# Fitting a nanobody to the helices of an LprI-domain protein

The target is a bacterial protein annotated as containing a lysozyme inhibitor LprI N-terminal domain. The site is mostly helical, with a run of hydrophobic side chains bordered by polar and charged ones.

Target sequence: MNSFKNLLTPAQERRLLALQSWHRAFENRALRMSCPDTYHEELLRQADEMDRRGIVDWEEWRDLRVEADQAYLRAVAGEDYHTVEPRKTMCETSILSADSNII

Starting nanobody: EVQLVESGGGLVQPGGSLTLSCAASGSISSILIMAWYRQAPGKKRELVAGISSRGFTNYMDSVKGRFTISRDNAKNSVYLQMNSLRAEDTAVYYCWAWAIPSVTRGVVKYWGQGTLVTVSS

Here is the predicted structure of the unmutated complex.
């Protein structure tokens, strides 16, 4: 696989990395279960950023946002409760201090 | 749901030629790279040639000058023209694609089922 890195254009690499980041956030089950509003907002933020940067077209941007909405609805409707503990912490913005293991 | 369908393998004499074909079927947003790998009995699978969507190619050293990879983006197809075949080219040849079937599926690697090329000597 390493012999293919030279074959991607910068635009293809940006698209690859952005989609990998969105999917990493999408698969973050812990955040989805504990902080579904924050989970949803992050997915929408990333999709909108990809659109702003020209990484995705209109239909792709729409599909990412629809998928985020559906995952949010599943999380808030309790469809994931059978596999995780109920929400046990308040969701907070990660406004970090330079103190200990912050985020 | 994305499938790679290979064709063109067979039996050929040394010095002969074959063309391998591979088509990607299914709904695909983009294909970044298509390639051919091969695996001879008892050996590791190895990259033979790769081609980007913009036509940039690479080849393993032993096939340079004899093999040509090409791509038809409209048909989502990749081809391997194999000339001056040798017994050492005998292997199962696998089509490979690094693609984005959809943005909601993300980045995926696909393998074909393989097609046997036998160079009889």

Residues are numbered sequentially along each chain, without an antibody numbering scheme. Every structure and binding verdict here is computed, not measured.

The nanobody's first two binding loops, CDR1 and CDR2, sit over target Phe4, Leu7, Leu8, Thr9 and Gln12. CDR3 stretches from target Phe4 past Leu16, Leu19 and His23 to the helix carrying Asp63, Leu64 and Glu67. Each design mutates the baseline, meaning the best design so far, and its mutations carry forward only if it improves on that baseline.

## Around target Gln12 and Ser3

The first design pairs Leu32Thr in CDR1 with Gly50Leu in CDR2, and it is expected to be a much weaker binder than the start. Binder Leu32 normally rests against target Gln12, while Gly50 just grazes target Phe4. Threonine offers less hydrophobic surface, and leucine may not fit where glycine sits. The variant cannot be placed reliably on the target, however, so both explanations are guesses.

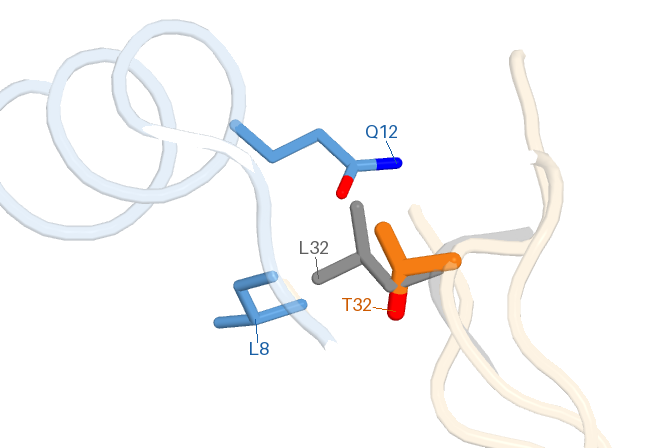
Leu32Thr near target Leu8 and Gln12, with the variant overlaid on the earlier pose, the old side chain in gray, the new one in orange and target residues in blue. The close-ups each come from a single predicted structure, whose polar contacts are dashed; a bond that most other predictions lack is treated as absent in the text.

Leu32Asp with Arg105Leu in CDR3 gives what is expected to be a weaker binder, again with an uncertain pose. Binder Arg105 only brushes target His23, so it has little direct contact to lose. Aspartate would put a charge where leucine lies against target Gln12, which may be costly if it is shielded from water. The start remains the baseline.

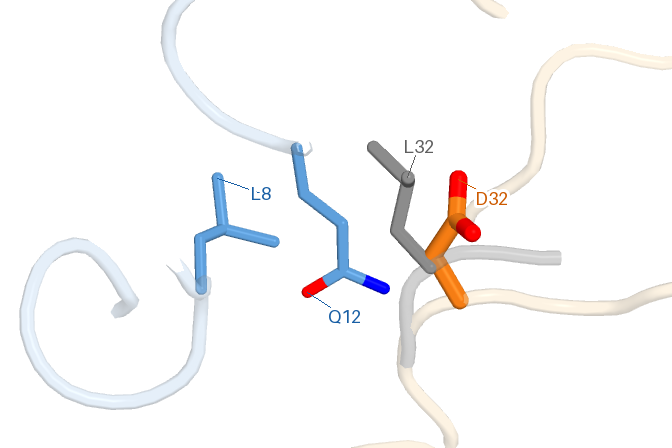
Leu32Asp beside target Leu8 and Gln12.

With Asn58Lys in CDR2 and Lys109Asp in CDR3, the nanobody is expected to be a much stronger binder, and it becomes the baseline. Asn58 hardly reaches target Ser3, but the longer lysine donates a hydrogen bond to that residue's backbone. Binder position 109 has no lasting target contact before or after, and a hydrogen bond from binder Ser29 to target Arg15 disappears. The new backbone bond is a plausible source of the gain, although the charge reversal could act indirectly.

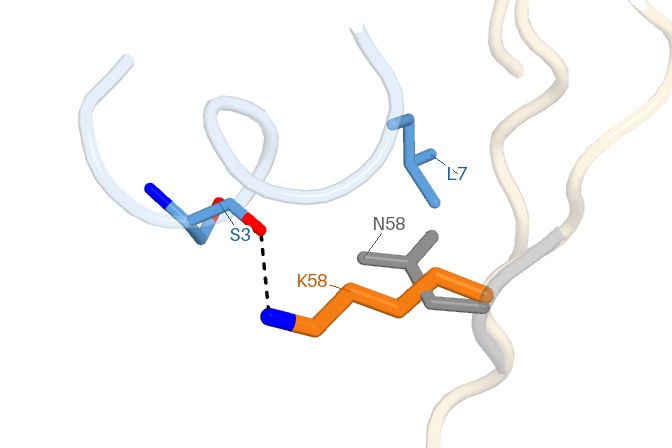
Asn58Lys near target Ser3 and Leu7, with the old binder overlaid on the new pose.

## From the Phe4 patch to the interface edges

Combining Ile33Tyr in CDR1 with Trp96Thr in CDR3 is expected to make a far weaker binder. In the baseline, Ile33 nestles among target Phe4, Leu7 and Leu8, and Trp96 covers target Met1 and Phe4. No dependable pose emerges, but tyrosine could crowd this hydrophobic cluster while threonine leaves part of it uncovered.

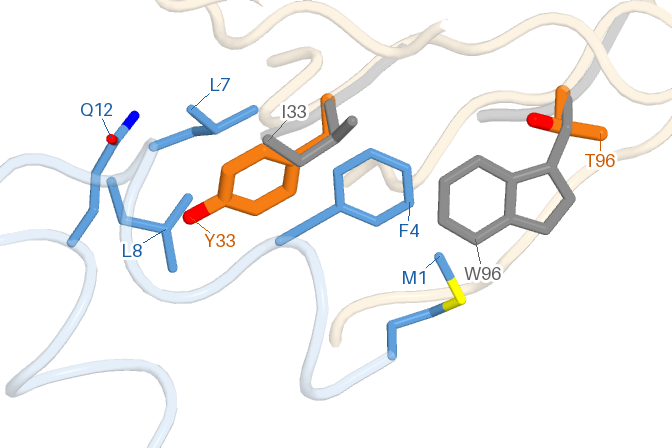
Ile33Tyr and Trp96Thr overlaid on the earlier pose, with target Met1, Phe4, Leu7, Leu8 and Gln12.

Next come Leu32Ala and, in CDR2, Arg54Gly, and the result is expected to be a weaker binder. Alanine gives up the contact with target Gln12 and only skims Leu8, while glycine loses the arginine's packing against target Thr9. Binder Ala35 gains a contact with target Phe4, apparently too little to make up for the two shortened side chains.

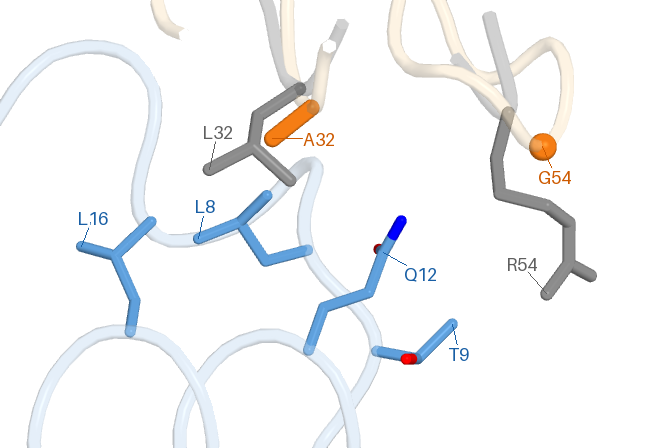
Leu32Ala and Arg54Gly with target Leu8, Thr9, Gln12 and Leu16.

The design carrying Lys58Thr and, in CDR3, Thr104His is expected to be a much weaker binder. Its pose is unresolved, so the old contacts are the only guide. Threonine is probably too short to keep Lys58's bond to target Ser3, and a histidine ring may fit poorly where Thr104 meets target Asp63, Leu64 and Glu67.

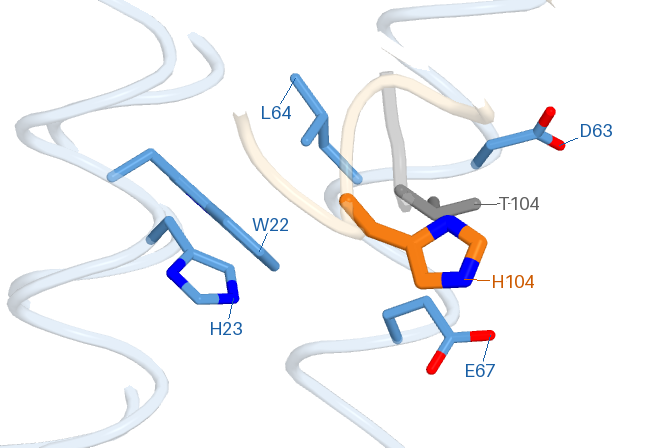
Thr104His among target Trp22, His23, Asp63, Leu64 and Glu67.

Gly50Trp and Ser52Trp, both in CDR2, yield what is expected to be a far weaker binder. Gly50 lies at the fringe of target Phe4 and Leu7, and Ser52 tucks against Leu7 and hydrogen-bonds to its backbone. The variant has no trustworthy placement, but these large rings probably lack room, and the serine hydroxyl is gone.

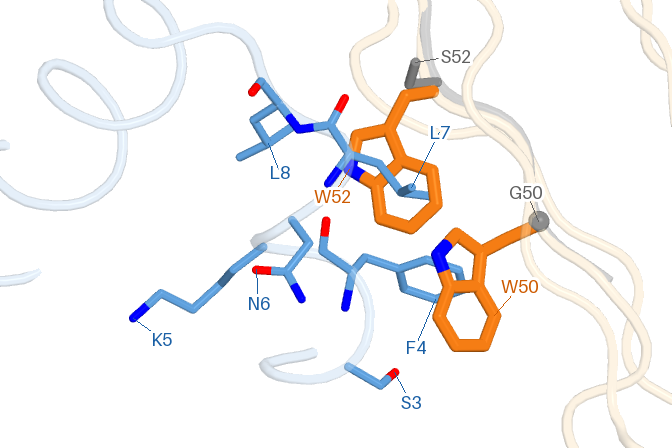
Gly50Trp and Ser52Trp overlaid on the earlier pose, beside target Ser3 through Leu8.

A much weaker binder is also expected from Ile33Asp with the CDR2 mutations Ser53Leu and Phe56Arg. Baseline Ile33 and Phe56 both lean on target Leu7, while Ser53 hydrogen-bonds to target Gln12. The new geometry is uncertain, but the chemistry looks reversed: charges would face a hydrophobic patch, and a hydrocarbon would replace a hydrogen-bonding group.

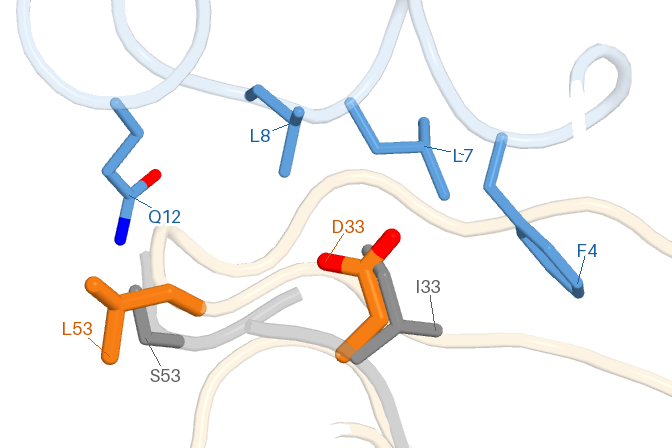
Ile33Asp and Ser53Leu overlaid on the earlier pose, with target Phe4, Leu7, Leu8 and Gln12.

Ile33Met plus Ile100Leu in CDR3 is expected to give a far weaker binder. Ile33 sits in the target's Phe4 patch and Ile100 against target Leu19. Both replacements stay hydrophobic, yet no convincing pose results. Isoleucine's branching near the backbone may matter at one or both positions, though the contacts cannot show this.

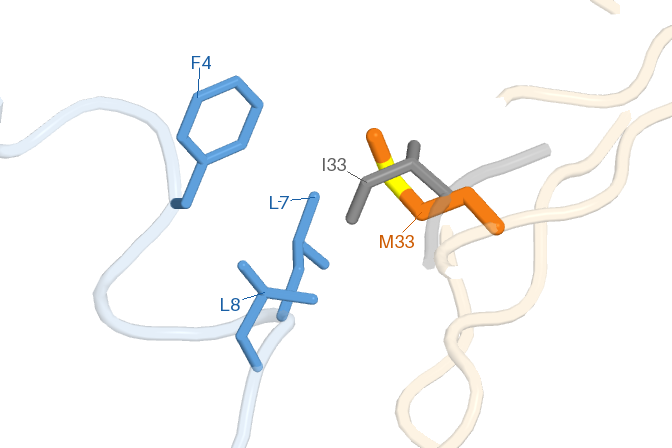
Ile33Met beside target Phe4, Leu7 and Leu8.

## Target Leu7 and the Leu16 helix

The design with Phe56Ile and the CDR3 mutations Trp98Ile and Val107Ile is expected to be a stronger binder, and all three enter the baseline. Ile56 keeps the contact with target Leu7. Ile98 still meets target Met1 but lets go of Leu16, while Ile107 extends its position's reach from target Leu16 to Leu19 and Gln20 as well. Binder Trp96 loses touch with target Met1. This design alone cannot say which mutation helps.

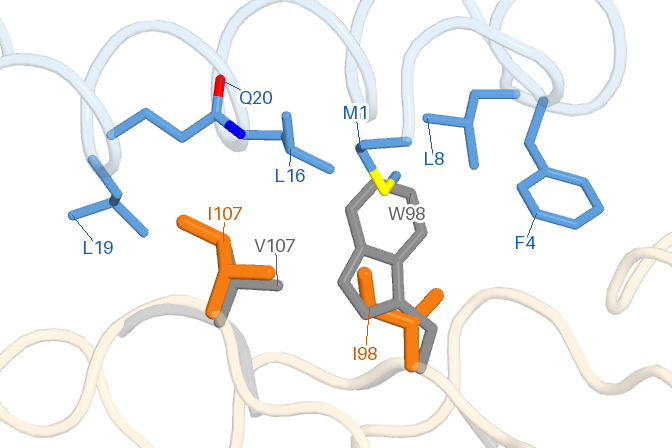
Val107Ile and Trp98Ile with target Met1, Phe4, Leu8, Leu16, Leu19 and Gln20.

Ile56Phe and Ile107Val reverse two of those mutations, and the nanobody is expected to be about as strong a binder, so the baseline stays. Phe56 still lies on target Leu7. Val107 contacts target Leu16 and Gln20 but not Leu19, and binder Ile100 picks up Leu16. Only Trp98Ile remains from the previous trio, which points to it as the main source of that gain, perhaps because a smaller side chain fits better beside target Met1.

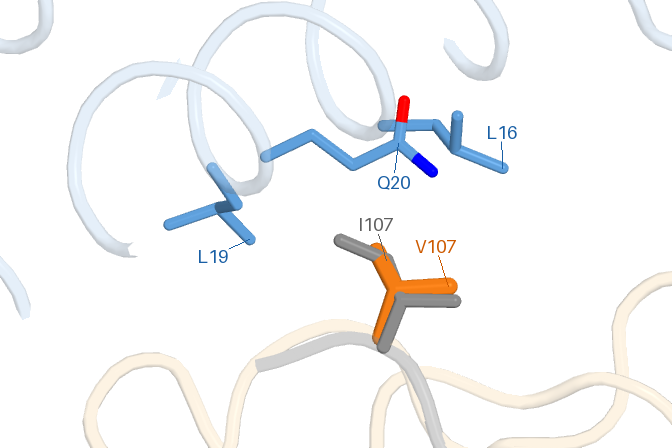
Ile107Val beside target Leu16, Leu19 and Gln20.

With Leu32Asp and Ile56Gly, the design is expected to be a much weaker binder, and its position on the target is unclear. Aspartate again replaces the leucine against target Gln12, and glycine removes a side chain covering target Leu7. The drop exceeds that of the earlier Leu32Asp design, hinting that position 56 needs hydrophobic bulk, though the baselines and partner mutations differ.

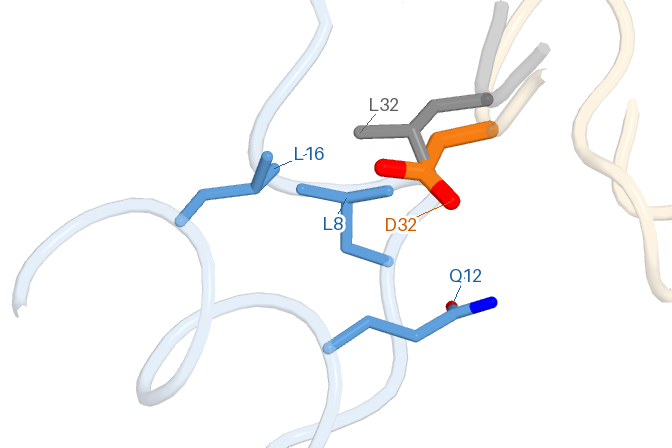
Leu32Asp with target Leu8, Gln12 and Leu16.

Thr104Val and Ile107Tyr together are expected to make a far weaker binder. Val104 keeps threonine's contacts with target Asp63 and Glu67, and its backbone hydrogen-bonds to target His23. Tyr107 holds on to target Leu16 and Gln20 but loses Leu19. These modest shifts hardly explain so large a drop. Threonine's hydroxyl may suit the acidic neighbors better, or tyrosine may be too bulky against the helix.

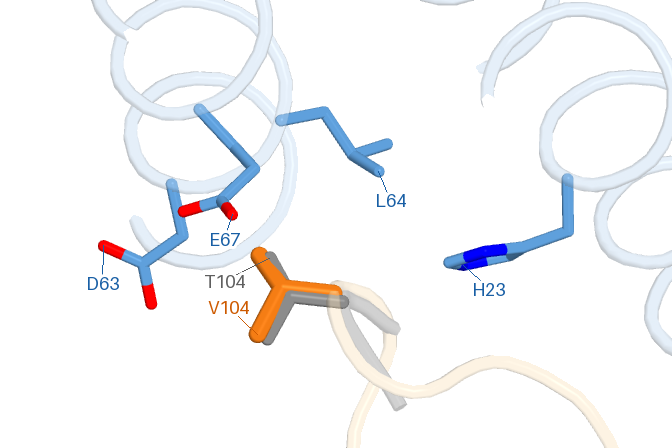
Thr104Val among target His23, Asp63, Leu64 and Glu67.

In CDR2, Ser52Asp and Thr57Tyr produce what is expected to be a much weaker binder. Asp52 still touches target Leu7 but loses serine's hydrogen bond to its backbone. Binder position 57 stays at the margin of Leu7, and binder Leu32 adds a contact with target Leu8. The likely cost is trading a bonded hydroxyl for a charge next to a hydrophobic side chain.

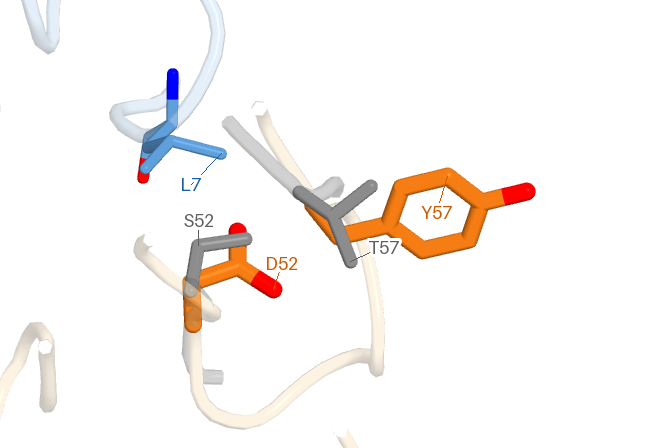
Ser52Asp and Thr57Tyr around target Leu7.

## CDR3 between target Met1 and His23

A nanobody bearing Ile98Phe and Arg105Asn is expected to be a far weaker binder. Phe98 keeps target Met1 and adds Leu16, while Asn105, like the arginine, makes only glancing contact with target His23. Lost contacts therefore do not explain the result. Phenylalanine reaches the same residues as the earlier tryptophan, consistent with aromatic rings fitting poorly here, but removing the arginine's charge could also matter.

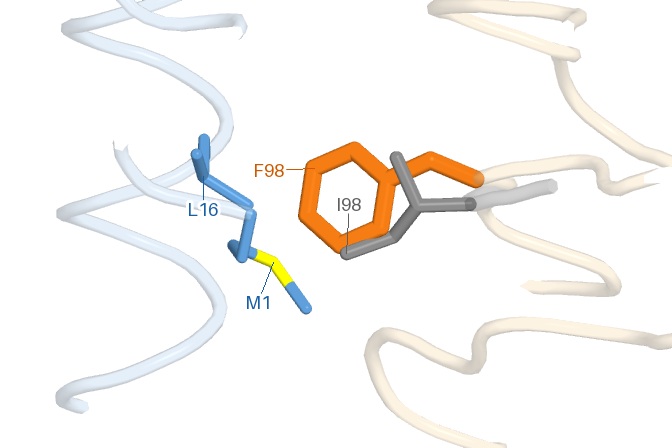
Ile98Phe with target Met1 and Leu16.

For Ile100Tyr with Ile107Tyr, the expectation is a much weaker binder. Tyr100 stays on target Leu19 but loses Arg15, and Tyr107 retains target Leu16 while losing Leu19 and Gln20. The larger side chains reach less of the helix, suggesting that compact, branched ones follow its surface better.

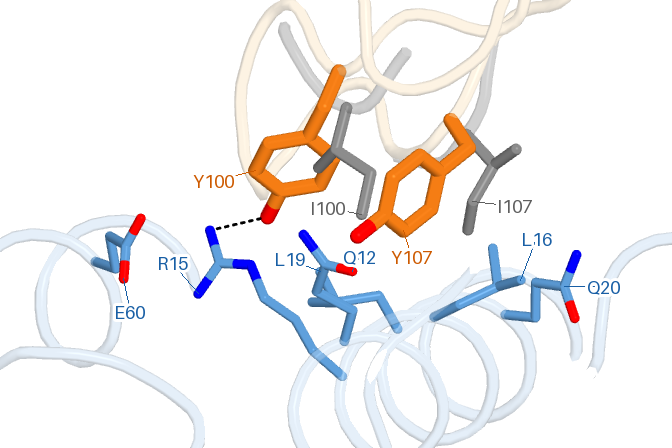
Ile100Tyr and Ile107Tyr with target Gln12, Arg15, Leu16, Leu19, Gln20 and Glu60.

Pairing Ile98Leu with Ile107Val is expected to give a stronger binder, and both mutations are kept. Leu98 contacts target Met1 as isoleucine does, and Val107 keeps target Leu16 and Gln20 but drops Leu19. Binder Ser52 also loses its hydrogen bond to target Leu7, so the contacts offer no clear reason for the gain. Ile107Val appeared earlier in a design with no real change, which suggests that leucine's shape helps at 98, though no design isolates it.

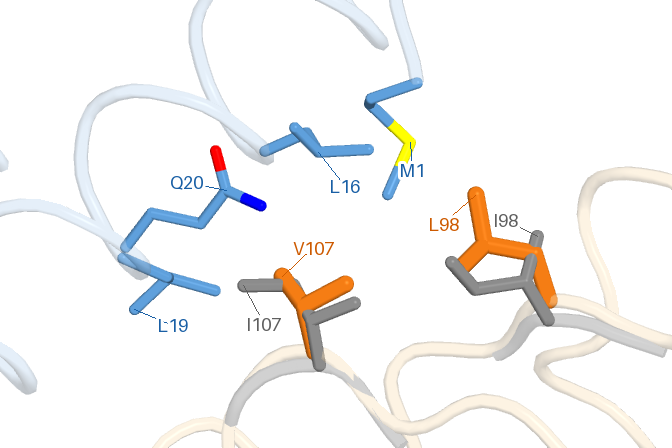
Ile98Leu and Ile107Val with target Met1, Leu16, Leu19 and Gln20.

## The whole interface

That design is the best of the series. It differs from the start by Phe56Ile, Asn58Lys, Trp98Leu and Lys109Asp, has a confidently predicted interface, and is expected to be a much stronger binder than the starting nanobody.

Final sequence: EVQLVESGGGLVQPGGSLTLSCAASGSISSILIMAWYRQAPGKKRELVAGISSRGITKYMDSVKGRFTISRDNAKNSVYLQMNSLRAEDTAVYYCWALAIPSVTRGVVDYWGQGTLVTVSS

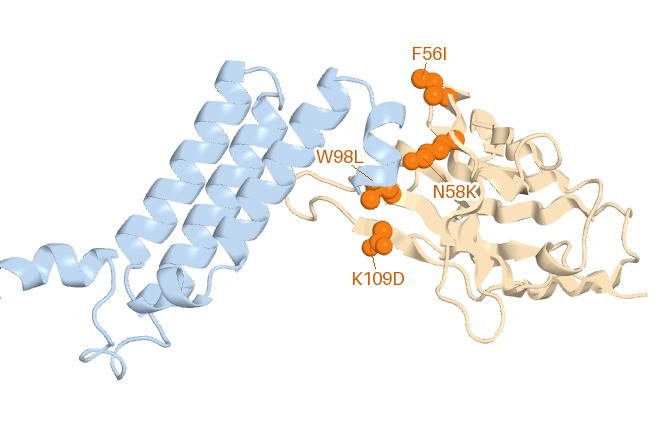
The final complex, with the target in pale blue, the binder in pale orange and side chains that differ from the start as orange spheres.

The predictions favor closely fitted hydrophobic cover for target Phe4, Leu7 and Leu8, supplied by binder Leu32, Ile33 and Trp96, with isoleucine or phenylalanine at 56. Nearby, they favor small residues at binder Gly50 and Ser52, and a Lys58 that reaches the backbone of target Ser3, although its benefit is never separated from that of Asp109.

In CDR3, the predictions favor leucine or isoleucine at 98 against target Met1, isoleucine at 100 against Leu19, and valine or isoleucine at 107 against Leu16 and Gln20. Binder Val103 and Thr104 complete the modelled interface, bonding through their backbone to target His23 and resting on the acidic helix.

Judging from mutations made in combination, the predictions disfavor aromatic rings at binder positions 33, 50, 52, 98, 100 and 107, aspartate at 32, 33 or 52, and cutting back the side chains at 32, 54, 56 or 96. On this target, shape appears to count for more than size.